Researcher: The target is the probable endolytic peptidoglycan transglycosylase RlpA from Hymenobacter, possibly just one domain of it: MGACVTGRSPAPYTESGIGTYYADKFEGRPTASGTTYRSRQLTAAHKTLPFGTVVRVTNPRNGRSVEVTITDRGPHVKGRIIDLSKEAARRIGIFGQGMAPVELRVVRAAPSR

The starting design is a 63-residue minibinder: GPEEPSDEEVRRLARAFERMLDELEREGYDTREFRRFVREYRNGKVSRSRSPSIADAQALPRR

Computed backbone of the complex, before any changes:
């Protein structure tokens, strides 16, 4: 079976819900993937997406987006779909709000381990 | 190498979270349930796909 270079892709995974971001006190702490959380990097936590997956996160209120790499698990609170690094939250204008509506779309699958 | 985290990797992550929980406990958070989960993760009593995470620590209540 050959893979073709497609003019048609499967529909990307998308999800809507509440986004939050990491508190400053977690700077330098281990994530579930074993990486270190750095607030200036573009990373996020998600319940199930493989580590290394890249998602585009959009704030629907202002239309701003950022791409983040999934490096951590959670949040495990109903309605919350993603925790962003501080820099990611700043780029889409949700820092200082605590939590806000977001939409996410997978834009690149995790690499092989 | 294994496709899943090795026993050593599981223990190393659990140990790192235990240290973070020690600090959060000193800050006044109620860490008891999450510490129990981290112990179960280290001891293989829960799936390795259910690793502890910073997001879980962010949800901890004050004591």
């Amino acid at each position: 079976m050959g893979a073709c270079v497609t003019g048609r892709s499967p529909a990307p995974y998308t999800e809507s819900g509440i986004g939050t971001y990491y508190a400053d006190k977690f700077e330098g702490r281990p994530t579930a993937s074993g990486t270190t959380y750095r607030s200036r990097q573009l990373t996020a936590a998600h319940k199930t997406l493989p580590f290394g997956t890249v998602v585009r996160v959009t704030n629907p209120r202002n239309g701003r987006s950022v791409e983040v790499t999934i490096t951590d698990r959670g949040p495990h609170v109903k309605g919350r779909i993603i925790d962003l690094s501080k820099e990611a939250a700043r780029r889409i204008g949700i820092f200082g709000q605590g939590m806000a509506p977001v939409e996410l779309r997978v834009v690149r699958a995790a690499p092989s381990r | 190498g294994p496709e899943e985290p090795s026993d050593e990797e599981v223990r190393r992550l659990a140990r790192a979270f235990e240290r973070m929980l020690d600090e959060l406990e000193r800050e006044g958070y109620d860490t008891r349930e999450f510490r129990r989960f981290v112990r179960e993760y280290r001891n293989g009593k829960v799936s390795r796909s259910r690793s502890p995470s910073i997001a879980d620590a962010q949800a901890l209540p004050r004591r």

How does it sit?

Modeller: All structures and outcomes here are computed, so experiments might show something different. The binder's first helix lies along the target's stretch from K25 to A32. Binder S53, in a loop, hydrogen-bonds to the backbone of target R73. From the binder's third helix, I54 nestles among target Y22, F26, R29, P30 and T31, while Q58 reaches target A23 and D83.

Researcher: In the binder's first helix, F17 only grazes target P30 and T31. What does F17Y do?

Modeller: It comes out ahead in the prediction and becomes the running best. Tyrosine rests against target P30 and hydrogen-bonds to its backbone. The added hydroxyl probably gives a loosely placed ring an anchor.

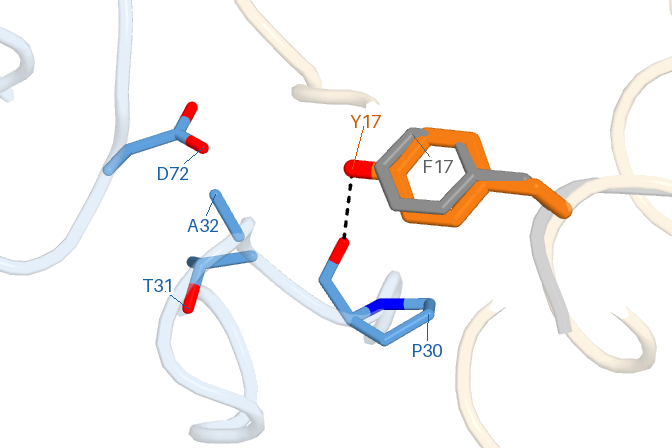
F17Y with target P30, T31, A32 and D72, showing the old side chain in gray, the new one in orange and target residues in blue. Dashes in these pictures mark polar contacts in a single prediction; the discussion ignores those that don't recur across predictions.

Researcher: What about E3L, E23W and A55M together? Binder E3 has no lasting contact, E23 forms a salt bridge with target R29, and A55 meets target D72, G74, P75 and D83.

Modeller: That candidate is inferior by the score and is dropped. Tryptophan trades the salt bridge for packing against target K25, F26 and R29. Methionine reaches target Y22 and R73, but binder residues 54 and 55 both lose their backbone bonds to target D72. Bulk may poorly replace those polar links, though no single change can be blamed.

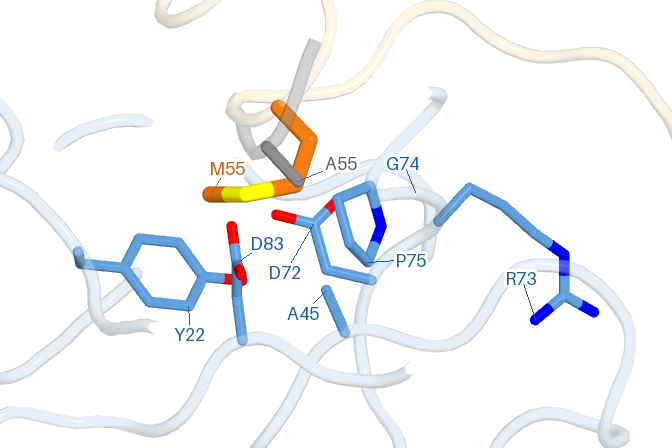
A55M with target Y22, A45, D72 to P75 and D83.

Researcher: Binder E27, in the first helix, brushes target K25. How does E27D fare?

Modeller: The score is about level, so glutamate stays. Aspartate forms a salt bridge with that lysine, but exposed charge pairs compete with water, which may explain the lack of gain.

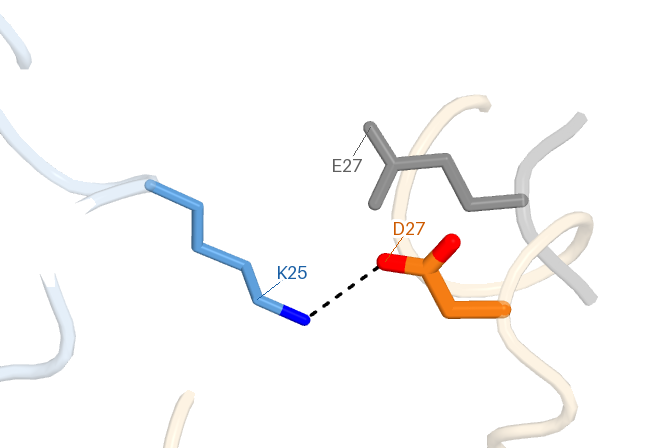
E27D with target K25.

Researcher: And Q58K? The binder's glutamine lies against target Y22 and F26, and hydrogen-bonds to target D83 and the backbone of Y21 and A23.

Modeller: It falls far behind in the prediction, with no reliable placement on the target. Lysine might seem suited to an aspartate, but it only donates hydrogen bonds. Glutamine's amide also accepts them, which this site probably needs.

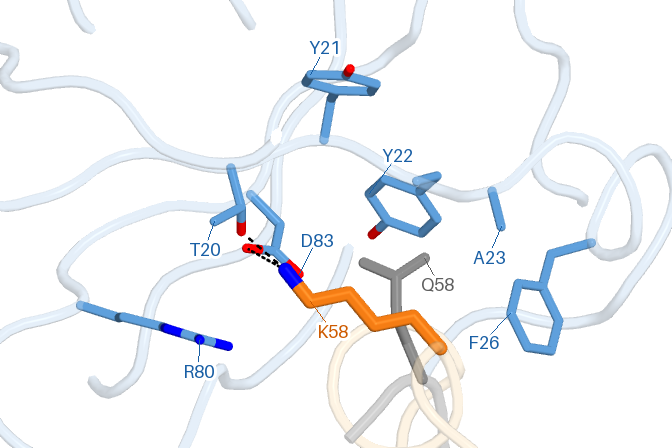
Q58K with target T20 to A23, F26, R80 and D83.

Researcher: The binder's loop residue S51 makes only glancing contact with target A32. What happens with S51L?

Modeller: By the score it is far inferior, and its position on the target becomes uncertain. Serine's faint contact doesn't explain that. Perhaps a greasy side chain disturbs the loop.

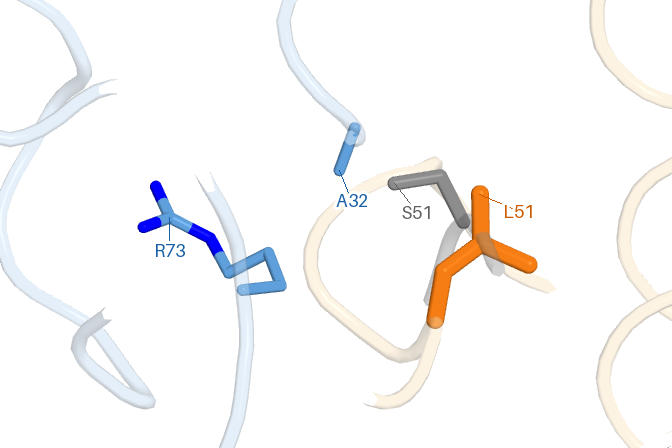
S51L with target A32 and R73.

Researcher: In the same loop, S53 sits against target R73 and bonds to its backbone. What about S53R?

Modeller: This candidate comes out far behind, without a trustworthy binding arrangement. A long side chain may not fit where serine approaches the backbone so closely, and it puts positive charge beside the target's arginine.

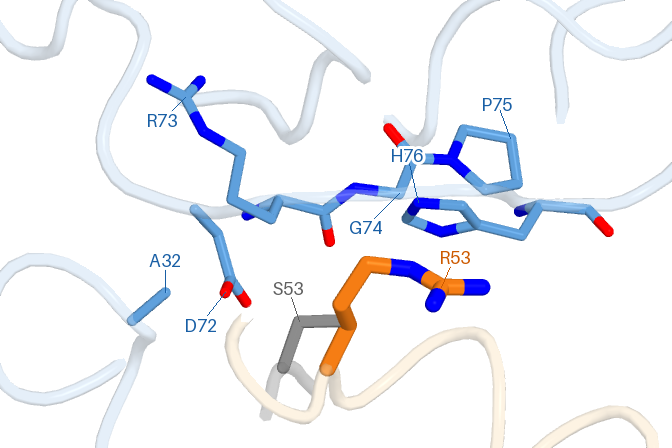
S53R with target A32 and D72 to H76.

Researcher: Suppose the binder takes S51R, I54L and A55S. S51 skims target A32, I54 fills the pocket lined by target Y22, F26 and Y37, and A55 lies by target G74, P75 and D83.

Modeller: The combination is superior by the score, and all three changes enter the running best. Arginine bonds to the backbone of target A32 and leans on target F51. Leucine keeps isoleucine's partners, and serine adds a hydrogen bond to target D83. The new bonds may help, but credit can't be divided. Position 51 evidently has room for a large residue, so size alone seems not to explain S51L.

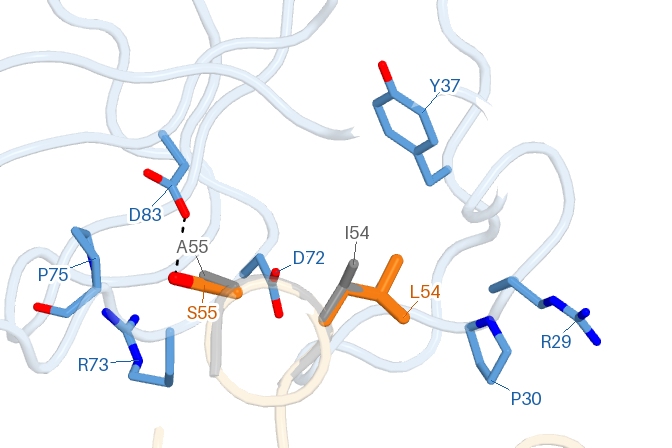
I54L and A55S with target R29, P30, Y37, D72, R73, P75 and D83.

Researcher: Binder S47 is in a loop, with no regular target partner. Does S47P matter?

Modeller: The prediction is essentially unchanged, and serine is kept. Proline finds no partner either, and the loop apparently tolerates its rigidity.

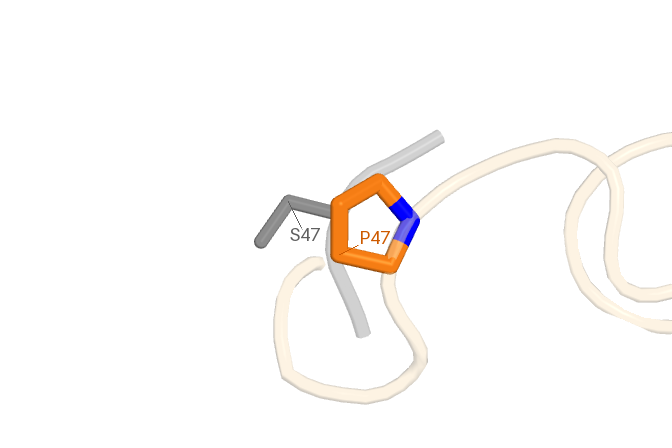
S47P, with no target residue near enough to draw.

Researcher: How about L13V, L54K and S55A? In the binder, L13 touches target A32, L54 occupies the aromatic pocket, and S55 bonds to target D72 and D83.

Modeller: They leave the candidate far behind in the prediction. Valine still touches target A32 and lysine pairs with target D72, but the binder shifts. Position 55 loses its hydrogen bonds, and binder Y17 lets go of target P30. A charge in that largely nonpolar pocket is a plausible cause, though it isn't isolated.

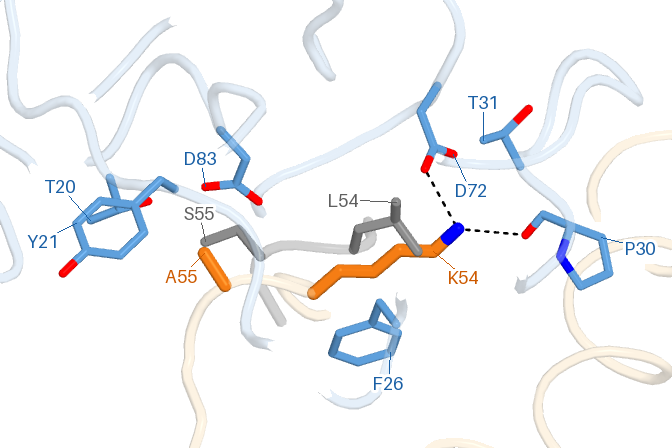
L54K and S55A, superimposed on the earlier binder, with target T20, Y21, F26, P30, T31, D72 and D83.

Researcher: What of L13M alone, where the binder's first helix rests on target A32?

Modeller: It roughly ties with the running best and isn't adopted. Methionine lightly brushes target T31, A32 and G34, suggesting that this spot doesn't need leucine's exact shape.

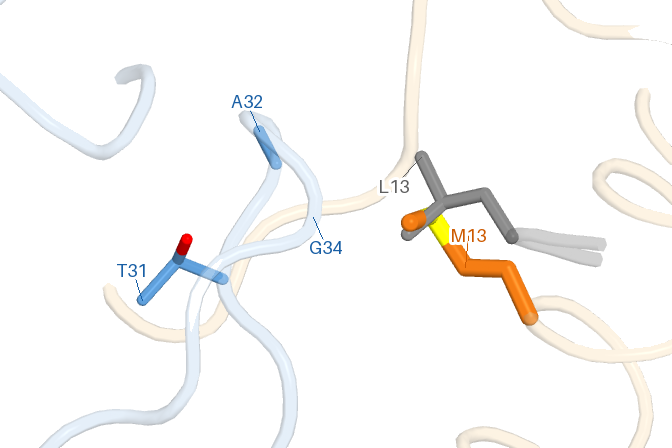
L13M with target T31, A32 and G34.

Researcher: In the running best, binder E3 touches target F51 and forms a salt bridge with target R73. What does E3I do?

Modeller: The score hardly moves, and E3 remains. Isoleucine makes neither contact, so those links from the binder's tail probably contribute little.

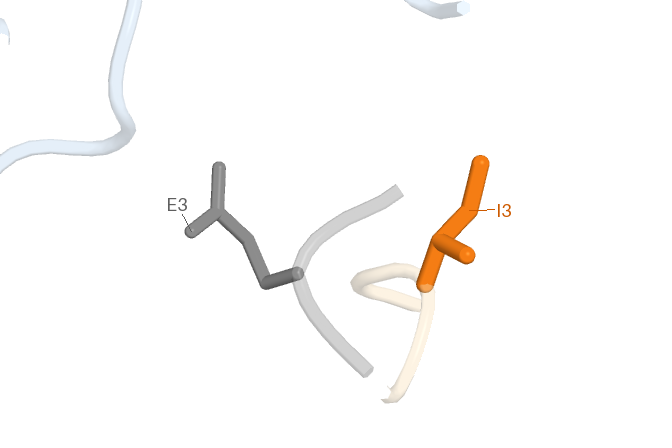
E3I, with the two binders superimposed and no target residue near enough to draw.

Researcher: Consider E3Y, L13K and Y17T. The binder's E3 meets target F51 and R73, L13 meets target A32, and Y17 bonds to target P30.

Modeller: That set is far inferior by the score. Lysine picks up a bond to the backbone of target P30, but neither the new tyrosine nor threonine holds any contact. Since E3's contacts appear dispensable, suspicion falls on the helix: threonine may be too short to replace the ring, and lysine may suit its spot poorly.

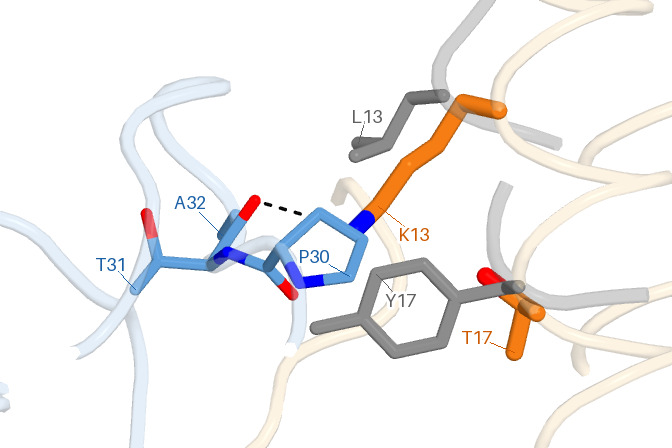
L13K and Y17T with target P30, T31 and A32.

Researcher: And E3M, A16V and L24I? Binder E3 has those same partners, A16 touches target P30, and L24 currently has no stable contact.

Modeller: This one comes out behind. Methionine has no steady partner, valine keeps target P30, and isoleucine gains target K25 and F26. However, binder Y29 loses target K25, and binder Y17 no longer packs against target P30. Valine and isoleucine branch close to the backbone, which helices accommodate less easily, so they may unsettle the first helix.

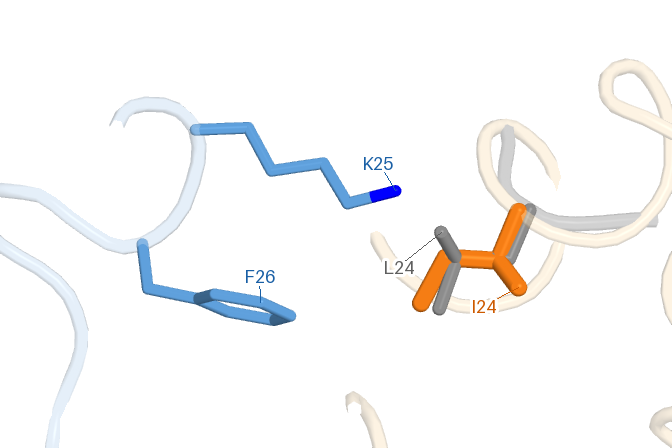
L24I, superimposed on the earlier binder, with target K25 and F26.

Researcher: Binder L21, also in the first helix, makes no sustained target contact. What about L21A?

Modeller: It is superior by the score and joins the running best. Alanine doesn't engage the target either, although binder P2 now settles against target S33 and F51. The effect is presumably indirect, perhaps through alanine's preference for helices or altered packing within the binder.

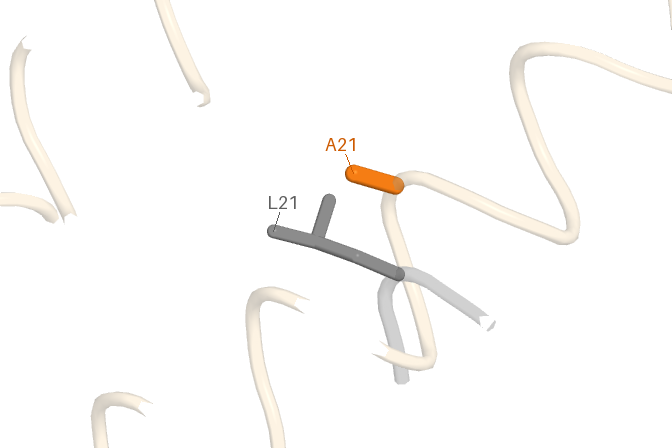
L21A, with no target residue near enough to draw.

Researcher: Its neighbour M20 lies against target F26 and R29. How does M20K do?

Modeller: The prediction puts it far behind and cannot place it dependably. Lysine is similarly long and flexible, but it likely spoils a nonpolar contact with the ring while bringing like charge near target K25 and R29.

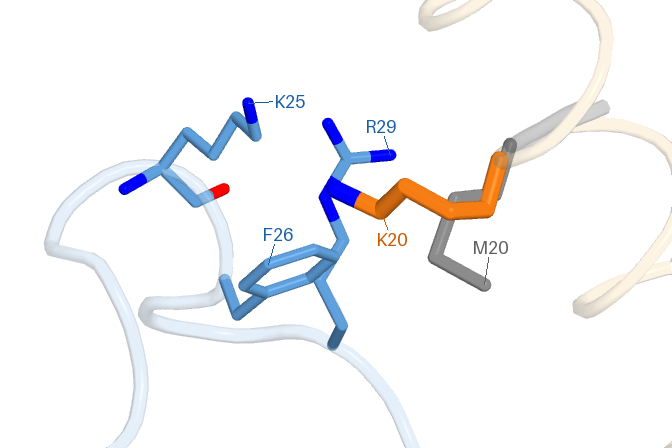
M20K, overlaid on the earlier design, with target K25, F26 and R29.

Researcher: What about Y17F, S53D and A59L? Binder Y17 and S53 bond to the backbone of target P30 and R73 respectively, while A59, in the third helix, just reaches target V77.

Modeller: The candidate is far inferior by the score, with no convincing docked position. Phenylalanine lacks the anchoring hydroxyl, but the starting design docks with it. That points toward aspartate, leucine or the combination.

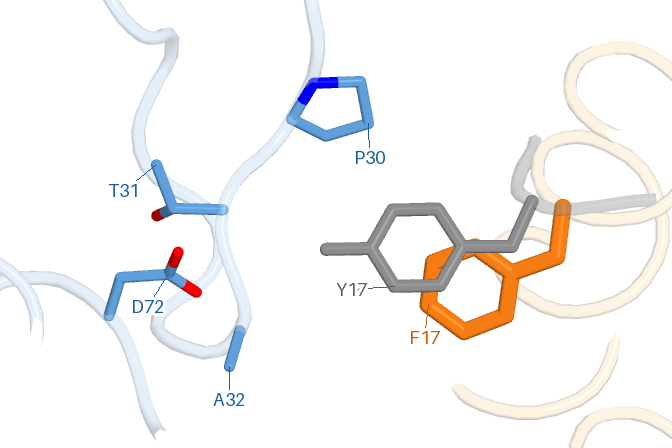
Y17F, overlaid on the earlier design, with target P30, T31, A32 and D72.

Researcher: Binder L54 contacts target Y22, F26, R29, T31 and Y37, and its backbone bonds to target D72. What if L54I restores the original residue?

Modeller: It comes out far behind. Isoleucine keeps most partners, exchanging target Y37 for P30, and binder P2 leaves target S33. Such modest differences hardly explain the size of the drop, especially as isoleucine reaches target Y37 in an earlier design. Still, this isolates a preference for leucine in the present setting, possibly through its shape or better fit to a helix.

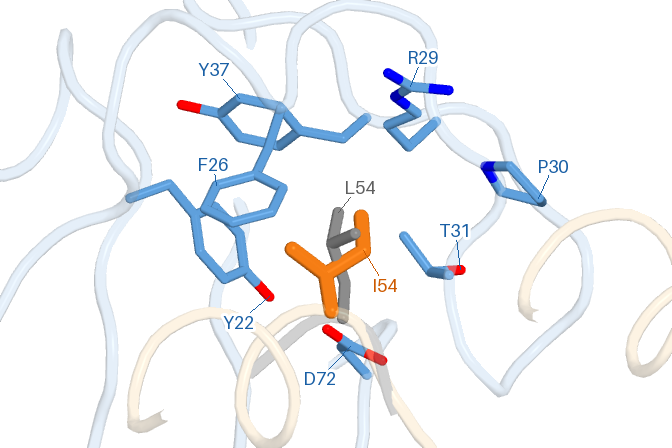
L54I with target Y22, F26, R29, P30, T31, Y37 and D72.

Researcher: And S53Q, replacing the binder serine that bonds to the backbone of target R73?

Modeller: By the score it is far inferior, and no well-defined complex emerges. Glutamine is neutral and can hydrogen-bond, so charge alone seems not to explain the trouble here. A need for serine's small size and short reach would fit the arginine, aspartate and glutamine candidates alike.

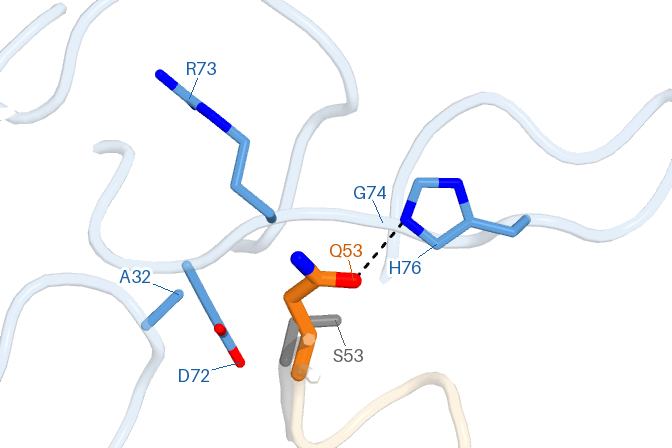
S53Q with target A32, D72, R73, G74 and H76.

Researcher: Which design is best overall?

Modeller: The one carrying F17Y, L21A, S51R, I54L and A55S, which comes out far ahead of the start, with a confidently predicted interface: GPEEPSDEEVRRLARAYERMADELEREGYDTREFRRFVREYRNGKVSRSRRPSLSDAQALPRR

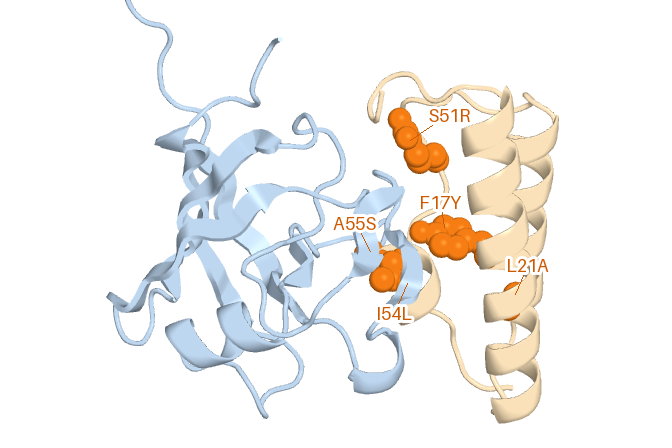
The final complex, with the target pale blue, the binder pale orange and side chains that differ from the start as orange spheres.

Researcher: What does this target want from a binder?

Modeller: The predictions favor a nonpolar centre surrounded by well-placed hydrogen bonds, many to the target's backbone. Binder position 54 prefers leucine among target Y22, F26 and Y37, and position 20 suits uncharged methionine against target F26. Position 17 favors tyrosine for target P30, position 53 a small serine beside target R73, and position 58 glutamine linking target Y21, A23 and D83. Arginine at binder 51 and serine at 55 add bonds, though their benefit appears only alongside I54L. Away from the interface, alanine is favored over leucine at binder 21.

The predictions argue against lysine at binder 20 or 58, and probably 54, as well as leucine at 51, isoleucine at 54 and longer side chains at 53. Peripheral salt bridges from binder 3 and 27 seem to matter little, and extra contacts are no predicted gain when they come at the cost of established anchors.